Mutating a nanobody against thioredoxin domain-containing protein 12

The target is thioredoxin domain-containing protein 12 from Euthyneura, or possibly one domain of it: MAPFMMLAASALLGSVSAATEQMKSWGKNIHWVSFKEGQRIAREQKKPAMVVIHKSWCRACKALRPRFANSPEIEAMSNDFIMINVEDDDEPRGSEYKPDGAYIPRILFLGPDGQVLNHVFNQKGNSMYKFYYSDAFSIVESMKQVLRLTSGSGRSPVFKGREL

The starting design is a nanobody of 120 residues: QVKLQQSGGGLVQPGGSLRLSCAASESITRPNVMGWYRQAPGNQRELVATITSDGTTKYADSVKGRFTISRDNAKNTVYLQMNNLEPGDTAVYYCNLQIELFPGRIEDYWGQGTQVTVSS

Co-folded model of the target and the binder:
């Protein structure tokens, strides 16, 4: 009997595109998706999402990028989120994606239903720029908050067993 | 406050060329991007091309190889050279400038728009 090549068909979820090089610059081991694809996947998988809104030329964005990319905690926790990366003109237009202004970068969290979680923000940051993060620690604190909020329905507290 | 003054545009036959210019009223030394957007009747405003203060360019797929964006920092001016124009390039073209302020606050400026019409 001659063996044929096994085709491991990964269950590719519809129109999910491969991460670009610019997306990978925010963490090569994070499964980055576009905004449109991320919204669809989050609803289908009933997972929260993180949306990183940035510009390729923005100094504050360039400063955050390596701090984000090199965080082992963000990388590990990213498996519990749909990780959405939007650069430049890919930024979504709706006013809900700029709750307190259009400054950059912005990190927003979406619930499993796709709504923006306005009450999740950088609590130790500047109150005039609530969704502005400059370090990985503050991002991780918000990620933990989202997982507590979305796991309170009686599901297994998988994240709580990974306390650092 | 920065003002953007556009020039160029007009009526041209298919296959023709036009050059658009957009001058900023003052020197911009902070991180920024200048670019061109266009809007045809009944459509949303769409990206045409951008150039960052460090010289990185981006183009819409529909204009790649036909349009070239450049900037002259000494004149605070961005240019769009449009070659091999097609009827589908007919639109109002808007110059845009975005400047990063600390801490990542973006100021956004638009030119007045200029009509480009490609018609036989």
């Amino acid at each position: 009997m001659a063996p044929f090549m096994m085709l491991a068909a990964s269950a590719l979820l519809g129109s999910v595109s491969a991460a670009t090089e610019q997306m990978k610059s925010w963490g090569k081991n994070i499964h980055w998706v576009s905004f449109k694809e991320g919204q669809r996947i989050a609803r289908e998988q009933k997972k929260p999402a993180m949306v990183v809104i940035h510009k390729s030329w923005c100094r504050a964005c360039k400063a955050l990028r390596p701090r984000f990319a090199n965080s082992p905690e963000i990388e590990a926790m990213s498996n519990d989120f749909i990780m959405i990366n939007v650069e430049d003109d890919d930024e979504p237009r709706g006013s809900e994606y700029k709750p307190d202004g259009a400054y950059i970068p912005r990190i927003l969290f979406l619930g499993p239903d796709g709504q923006v979680l306005n009450h999740v923000f950088n609590q130790k940051g500047n109150s005039m720029y609530k969704f502005y993060y400059s370090d990985a620690f503050s991002i991780v604190e918000s990620m933990k908050q989202v997982l507590r909020l979305t796991s309170g329905s009686g599901r297994s507290p998988v994240f709580k067993g990974r306390e650092l | 406050q920065v003002k953007l003054q556009q020039s160029g545009g007009g009526l041209v036959q298919p296959g023709g060329s036009l050059r658009l210019s957009c001058a900023a009223s003052e020197s911009i030394t902070r991180p920024n991007v200048m670019g061109w957007y266009r809007q045809a009747p009944g459509n949303q405003r769409e990206l045409v091309a951008t150039i960052t203060s460090d010289g990185t360019t981006k183009y819409a797929d529909s204009v790649k190889g036909r349009f070239t964006i450049s900037r002259d920092n000494a004149k605070n001016t961005v240019y769009l050279q449009m070659n091999n124009l097609e009827p589908g390039d007919t639109a109002v073209y808007y110059c845009n400038l975005q400047i990063e302020l600390f801490p990542g606050r973006i100021e956004d400026y638009w030119g007045q728009g200029t009509q480009v019409t490609v018609s036989s």

Residues are numbered sequentially along each chain, without an antibody numbering scheme. All structures and outcomes here are computational predictions about the binding interface, and none has been measured.

How does the starting design sit? All three of its binding loops, CDR1 to CDR3, meet the target's Trp57, through Val33, Thr52, Gln98 and Ile106. In CDR2, Asp54 forms a salt bridge with the target's Lys62, and Lys58 pairs with its Glu87 and Asp88. In CDR3, Glu100 hydrogen-bonds to the backbone of the target's Arg59 and Ala60, while Gly104 bonds backbone to backbone with the target's Ile104. From the framework, Tyr37 and Arg45 make hydrogen bonds to the target's Asp89 and Arg93, respectively.

Each trial mutates the nanobody and is compared with the reference, the best design so far. Mutations carry forward only when the variant becomes the new reference.

Is the interaction with the target likely to be reinforced by Asn32Ile? No, it is predicted to be greatly undermined. Asn32, in CDR1, only grazes the target's Trp57, yet with isoleucine the nanobody has no reliable placement on the target. So light a contact does not explain the loss, though a side chain branched next to the backbone may suit this loop poorly.

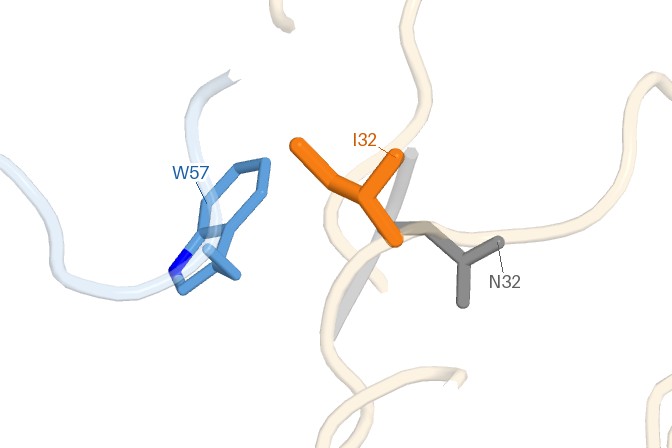
Asn32Ile beside the target's Trp57, with the variant laid onto the earlier design's pose, the old side chain in gray, the new one in orange and the target in blue. Here and below, any dashes link polar atoms that lie close in one sampled model; some don't hold up in repeat predictions, and the text doesn't count them.

Is the predicted effect of Gly104Ser + Ile106Leu on affinity positive, negative or null? Strongly negative. In the reference, these CDR3 residues supply the backbone bond to the target's Ile104 and nonpolar packing against its Trp57 and Ile104. The variant has no dependable bound structure. Serine restricts the backbone and leucine reshapes the packing, so either could be responsible.

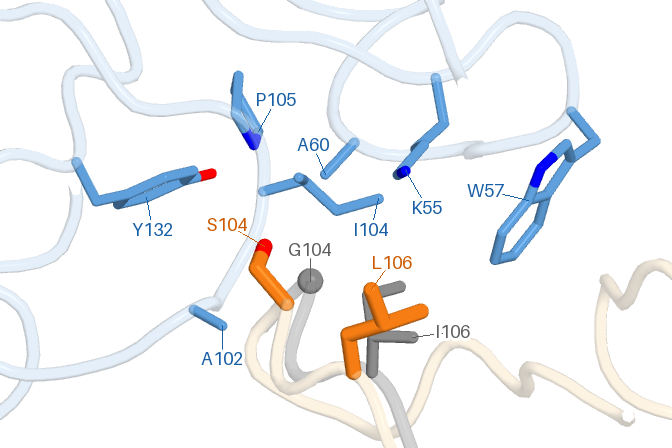
Gly104Ser + Ile106Leu, with target residues including Trp57, Ala60, Ile104 and Tyr132.

Does Asn32Leu + Gly104Met favor binding or disfavor it? The prediction disfavors it heavily. Greasy side chains replace the CDR1 asparagine at the edge of the target's Trp57 and the CDR3 glycine bonded to its Ile104. How this variant would dock is left uncertain, and the trial cannot divide the cost between the two mutations.

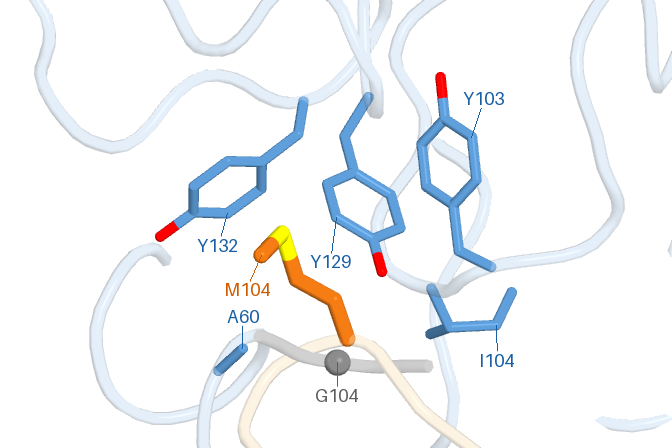
Gly104Met among the target's Ala60, Tyr103, Ile104, Tyr129 and Tyr132.

In short, what is the expected effect of Asp54Gly + Ile99Leu? It is expected to diminish binding. Glycine removes the CDR2 carboxylate that pairs with the target's Lys62, while Ile99, in CDR3, has only a marginal contact with Trp57 to lose. No trustworthy complex emerges. The missing salt bridge is a plausible cause, but it is not tested separately.

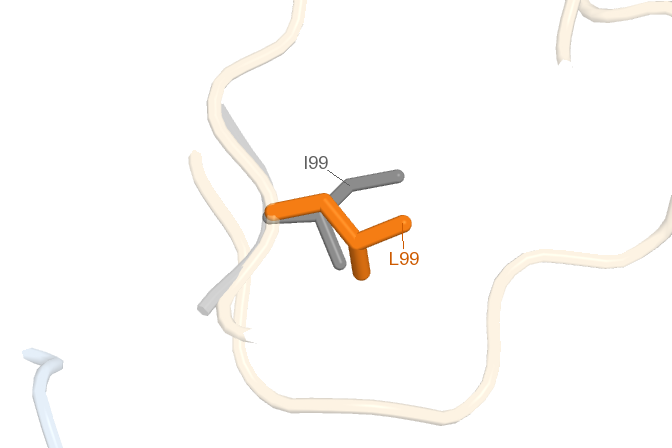
Ile99Leu, with no target residue close enough to be drawn.

Is Gln98Leu likely to reinforce the interaction? No, it is likely to undermine it badly. Gln98, in CDR3, rests against the target's Trp57, and with leucine the binding position becomes uncertain. Leucine can look like a natural partner for an aromatic ring, but the result suggests that glutamine's length or polar amide matters here.

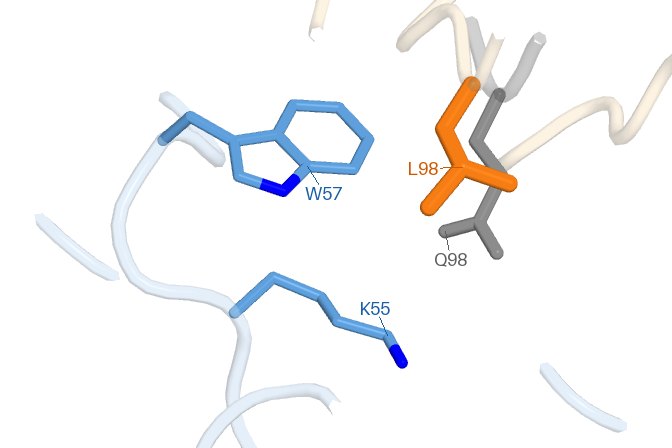
Gln98Leu beside the target's Lys55 and Trp57.

Is the computed effect of Arg30Gly + Val33Ala on affinity positive, negative or null? Positive, and this variant becomes the reference. Both positions lie in CDR1. Residue 30 makes no lasting target contact before or after, and Ala33 lies against the target's Trp57 as valine did. A smaller side chain may let the ring settle more comfortably, or glycine may relax the loop. The contacts do not distinguish these explanations.

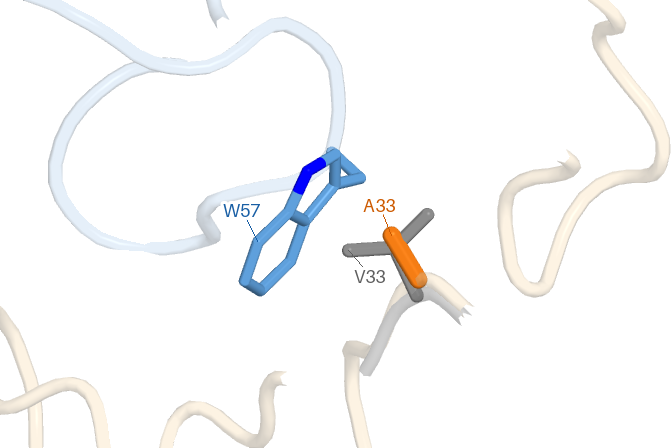
Val33Ala next to the target's Trp57.

Does Asn32Tyr favor binding or disfavor it? It is predicted to favor it, and Tyr32 joins the reference. Like asparagine, the tyrosine only brushes the target's Trp57. The new contact appears elsewhere, as a hydrogen bond from the nanobody's Gln98 to the target's Lys55. The benefit may therefore be indirect, with the aromatic ring helping to position the loops.

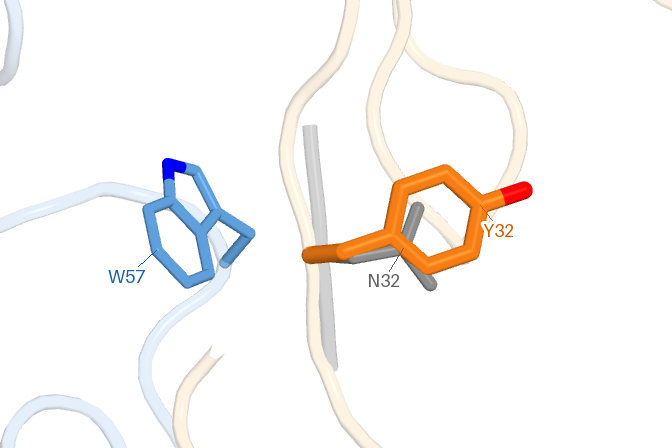
Asn32Tyr near the target's Trp57.

What should we expect of Tyr32Asn + Ala33Val? Much diminished binding, according to the prediction. These mutations restore two starting CDR1 residues while leaving Gly30 in place. Residue 32 still skims the target's Trp57 and residue 33 still leans on it, so the contacts do not account for the drop. It agrees with the earlier preference for Tyr32, although the valine's share is unknown.

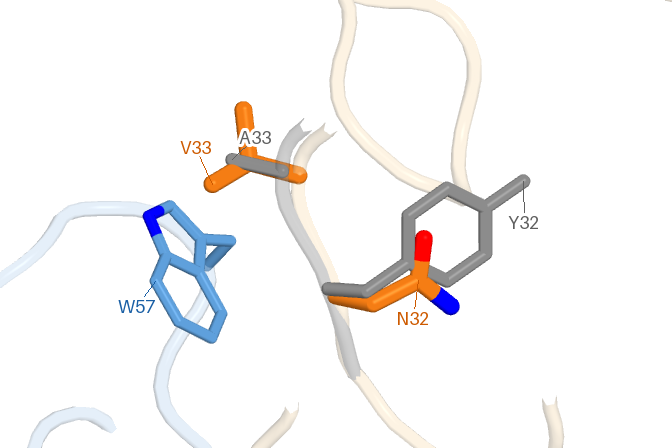
Tyr32Asn + Ala33Val by the target's Trp57, with the old binder laid onto the new pose.

Is the interaction likely to be reinforced by Tyr32Ser + Glu100Ser + Pro103Leu? No, it is likely to be severely undermined, and no convincing complex is found. CDR1 loses its tyrosine, and CDR3 loses a rigid proline lightly touching the target's Ala60 and Tyr132. Glu100 lies along the target's Cys58 and Arg59 and bonds to the backbone at the start of a helix, where negative charge is often welcome. Serine is probably too short to substitute, but any of the three mutations could contribute.

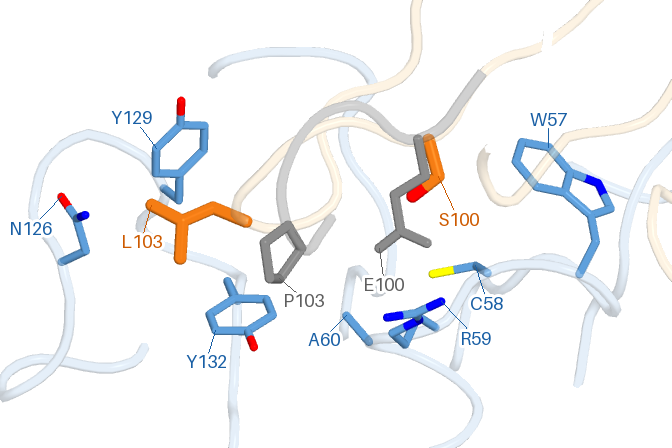
Glu100Ser + Pro103Leu, with target residues including Cys58, Arg59, Ala60 and Tyr132.

Is the modelled effect of Tyr32Gln + Gly104Ser + Ile106Thr on affinity positive, negative or null? Negative, by a wide margin, with no clear docking arrangement. Threonine puts a smaller, polar group where CDR3's isoleucine covers the target's Trp57 and Ile104, which should suit that nonpolar surface less well. The CDR1 tyrosine and the backbone-bonded glycine go too, so no single cause stands out.

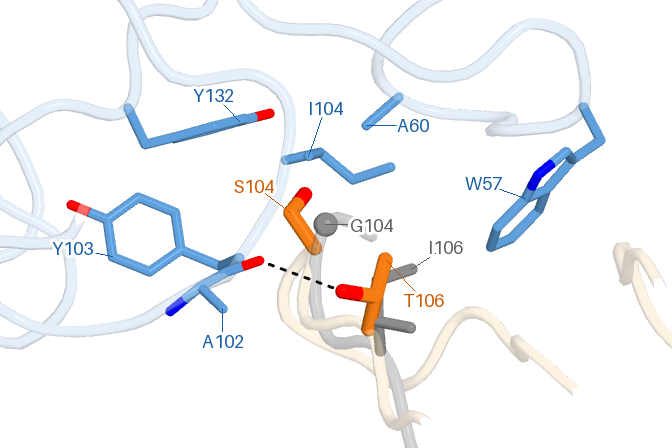
Gly104Ser + Ile106Thr, with target residues including Trp57, Tyr103, Ile104 and Tyr132.

Does Ala33Pro + Gly104Leu favor binding or disfavor it? It is predicted to disfavor it sharply. Ala33 sits against the target's Trp57 and Gly104 bonds to its Ile104, but the variant cannot be placed with any certainty. Proline constrains CDR1 and removes a backbone hydrogen-bond donor, while leucine adds bulk to CDR3. Either might disturb the fit.

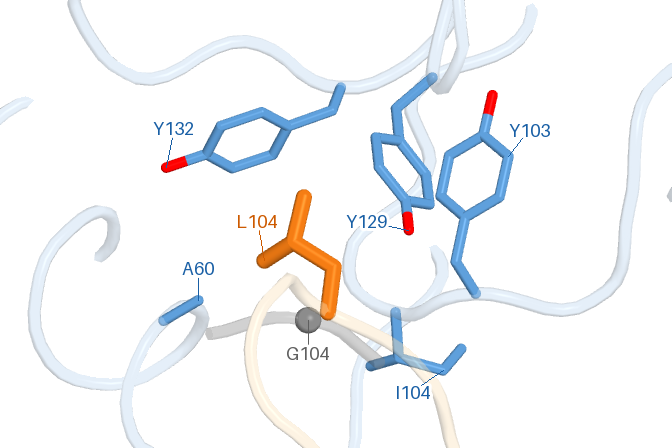
Gly104Leu among the target's Ala60, Tyr103, Ile104, Tyr129 and Tyr132.

Briefly, what is Pro31Asp + Ala33Trp expected to do to binding? Diminish it greatly. In the reference, CDR1's Pro31 nestles against the target's Trp57 and Arg59, and Ala33 also meets Trp57. The variant yields no credible binding position. Aspartate could in principle pair with Arg59, but it gives up proline's rigid nonpolar ring, and a tryptophan at 33 may crowd the target's own.

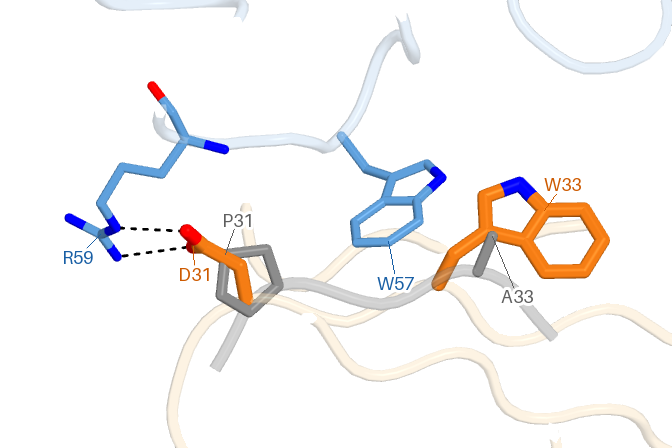
Pro31Asp + Ala33Trp beside the target's Trp57 and Arg59.

Is Gly104Phe likely to reinforce the interaction? No, it is likely to undermine it. This CDR3 residue keeps its backbone bond to the target's Ile104, and the new ring reaches the target's Ala60, Tyr103, Tyr129 and Tyr132. Meanwhile the nanobody's Glu100 loses its hydrogen bond to the backbone of Ala60. Making room for the ring may cost more than the extra packing returns.

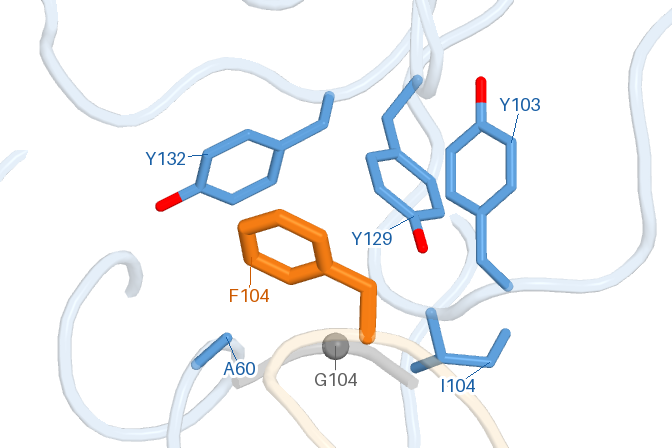
Gly104Phe with the target's Ala60, Tyr103, Ile104, Tyr129 and Tyr132.

Is the predicted effect of Gly104Tyr on affinity positive, negative or null? Negative. Tyrosine also preserves the backbone bond to the target's Ile104, and it rests against the target's Tyr129 and Tyr132. No lost contact explains the decline this time, so the broken Glu100 bond cannot be a general explanation. CDR3 may instead depend on glycine's small size or backbone freedom.

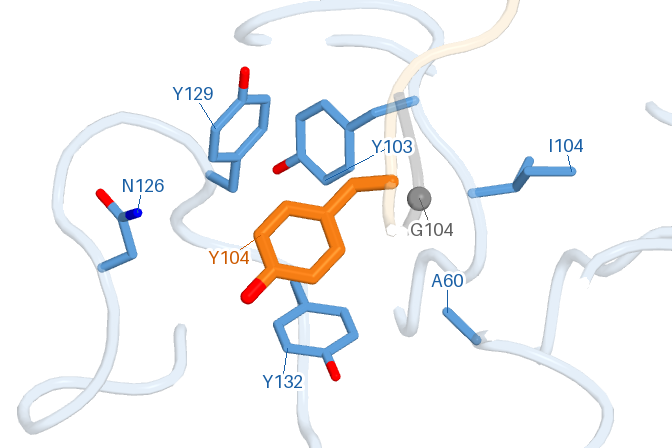
Gly104Tyr, with target residues including Ile104, Asn126, Tyr129 and Tyr132.

Does Glu100Asn + Gly104Glu favor binding or disfavor it? The model strongly disfavors it and offers no reliable complex. Asparagine is shorter than Glu100 and uncharged, so it is probably a poorer partner for the backbone of the target's Arg59 and Ala60. Glutamate at 104 brings bulk and charge to the point where CDR3 bonds to the target's Ile104. Their separate effects are unresolved.

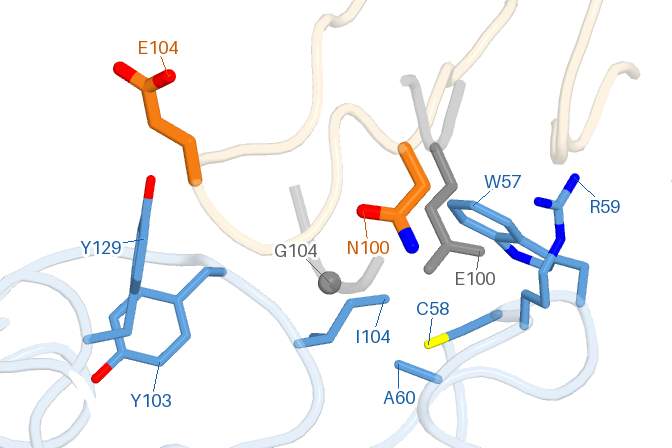
Glu100Asn + Gly104Glu, with target residues including Cys58, Arg59, Ala60 and Ile104.

What is the expected effect of Thr52Asp + Leu101Gly + Phe102Ala? It is expected to enhance binding, and all three enter the reference. In CDR2, Asp52 lies against the target's Trp57 just as threonine did. CDR3 residues 101 and 102 have no persistent target contact in either design. Trimming two hydrophobic side chains may help that loop adopt its bound shape, but the contacts neither explain the gain nor single out a mutation.

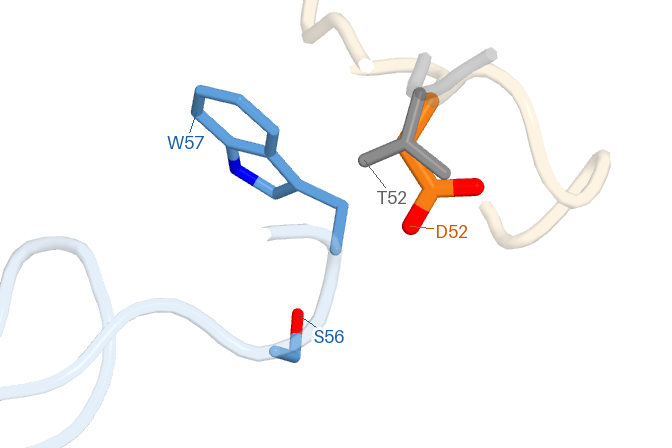
Thr52Asp beside the target's Ser56 and Trp57.

Is the interaction likely to be reinforced by Tyr32Arg? No, it is predicted to be greatly undermined. Arginine keeps the same faint contact with the target's Trp57, but its CDR1 neighbor Pro31 no longer rests on that ring. This supports the inference that residue 32 acts by arranging the loop, a job that tyrosine seems to do better than a flexible, charged chain.

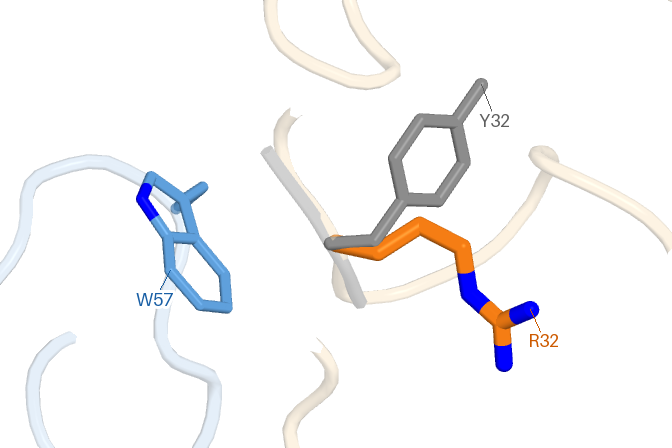
Tyr32Arg near the target's Trp57.

Is the computed effect of Gly104Trp on affinity positive, negative or null? Strongly negative. Tryptophan retains the backbone bond to the target's Ile104, presses against its Asn126, Tyr129 and Tyr132, and adds a hydrogen bond to Tyr132. These contacts alone would suggest a gain. As with phenylalanine and tyrosine, the likelier reading is that a side chain here strains the fit of CDR3.

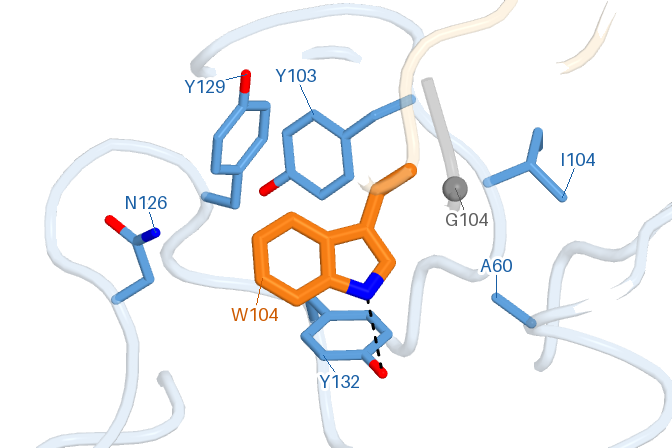
Gly104Trp, with target residues including Ile104, Asn126, Tyr129 and Tyr132.

Which design comes out best? The one carrying Arg30Gly + Asn32Tyr + Val33Ala + Thr52Asp + Leu101Gly + Phe102Ala, which is predicted to bind far better than the start and has a confidently modelled interface.

Its sequence is: QVKLQQSGGGLVQPGGSLRLSCAASESITGPYAMGWYRQAPGNQRELVATIDSDGTTKYADSVKGRFTISRDNAKNTVYLQMNNLEPGDTAVYYCNLQIEGAPGRIEDYWGQGTQVTVSS

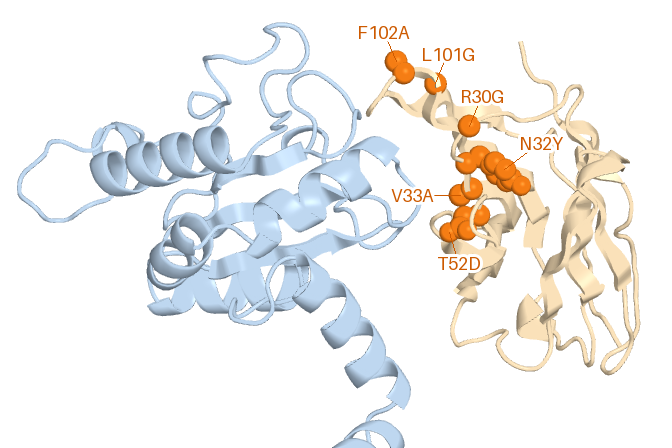
The whole final complex, with the target in pale blue, the nanobody in pale orange and the side chains that differ from the start as orange spheres.

So what does this target want from a binder? The predictions favor a close fit around its Trp57, made by the nanobody's rigid Pro31, small Ala33, short Asp52, polar Gln98 and nonpolar Ile106. They favor tyrosine at 32, apparently as support for the loop, and glycine at 104, bonded to the backbone of the target's Ile104. Small residues at 30, 101 and 102 suit the best design, though none is tested alone.

Around this center, the favored design keeps acidic Glu100 at the backbone of the target's Arg59 and Ala60, acidic Asp54 opposite Lys62, and basic Lys58 opposite Glu87 and Asp88. The nanobody's Tyr37 and Leu47 meet the target's Asp89, its Gln44 and Arg45 meet Arg93, and its Arg105 bonds to Tyr129. No trial tests those five nanobody positions or Lys58.

The predictions argue most clearly against adding a side chain at 104, even one that makes more contacts, and against isoleucine or arginine at 32 and leucine at 98. With less certainty, because the mutations come in combination, they also discourage enlarging Ala33, replacing Pro31 or Ile106, and removing the acids at 54 and 100.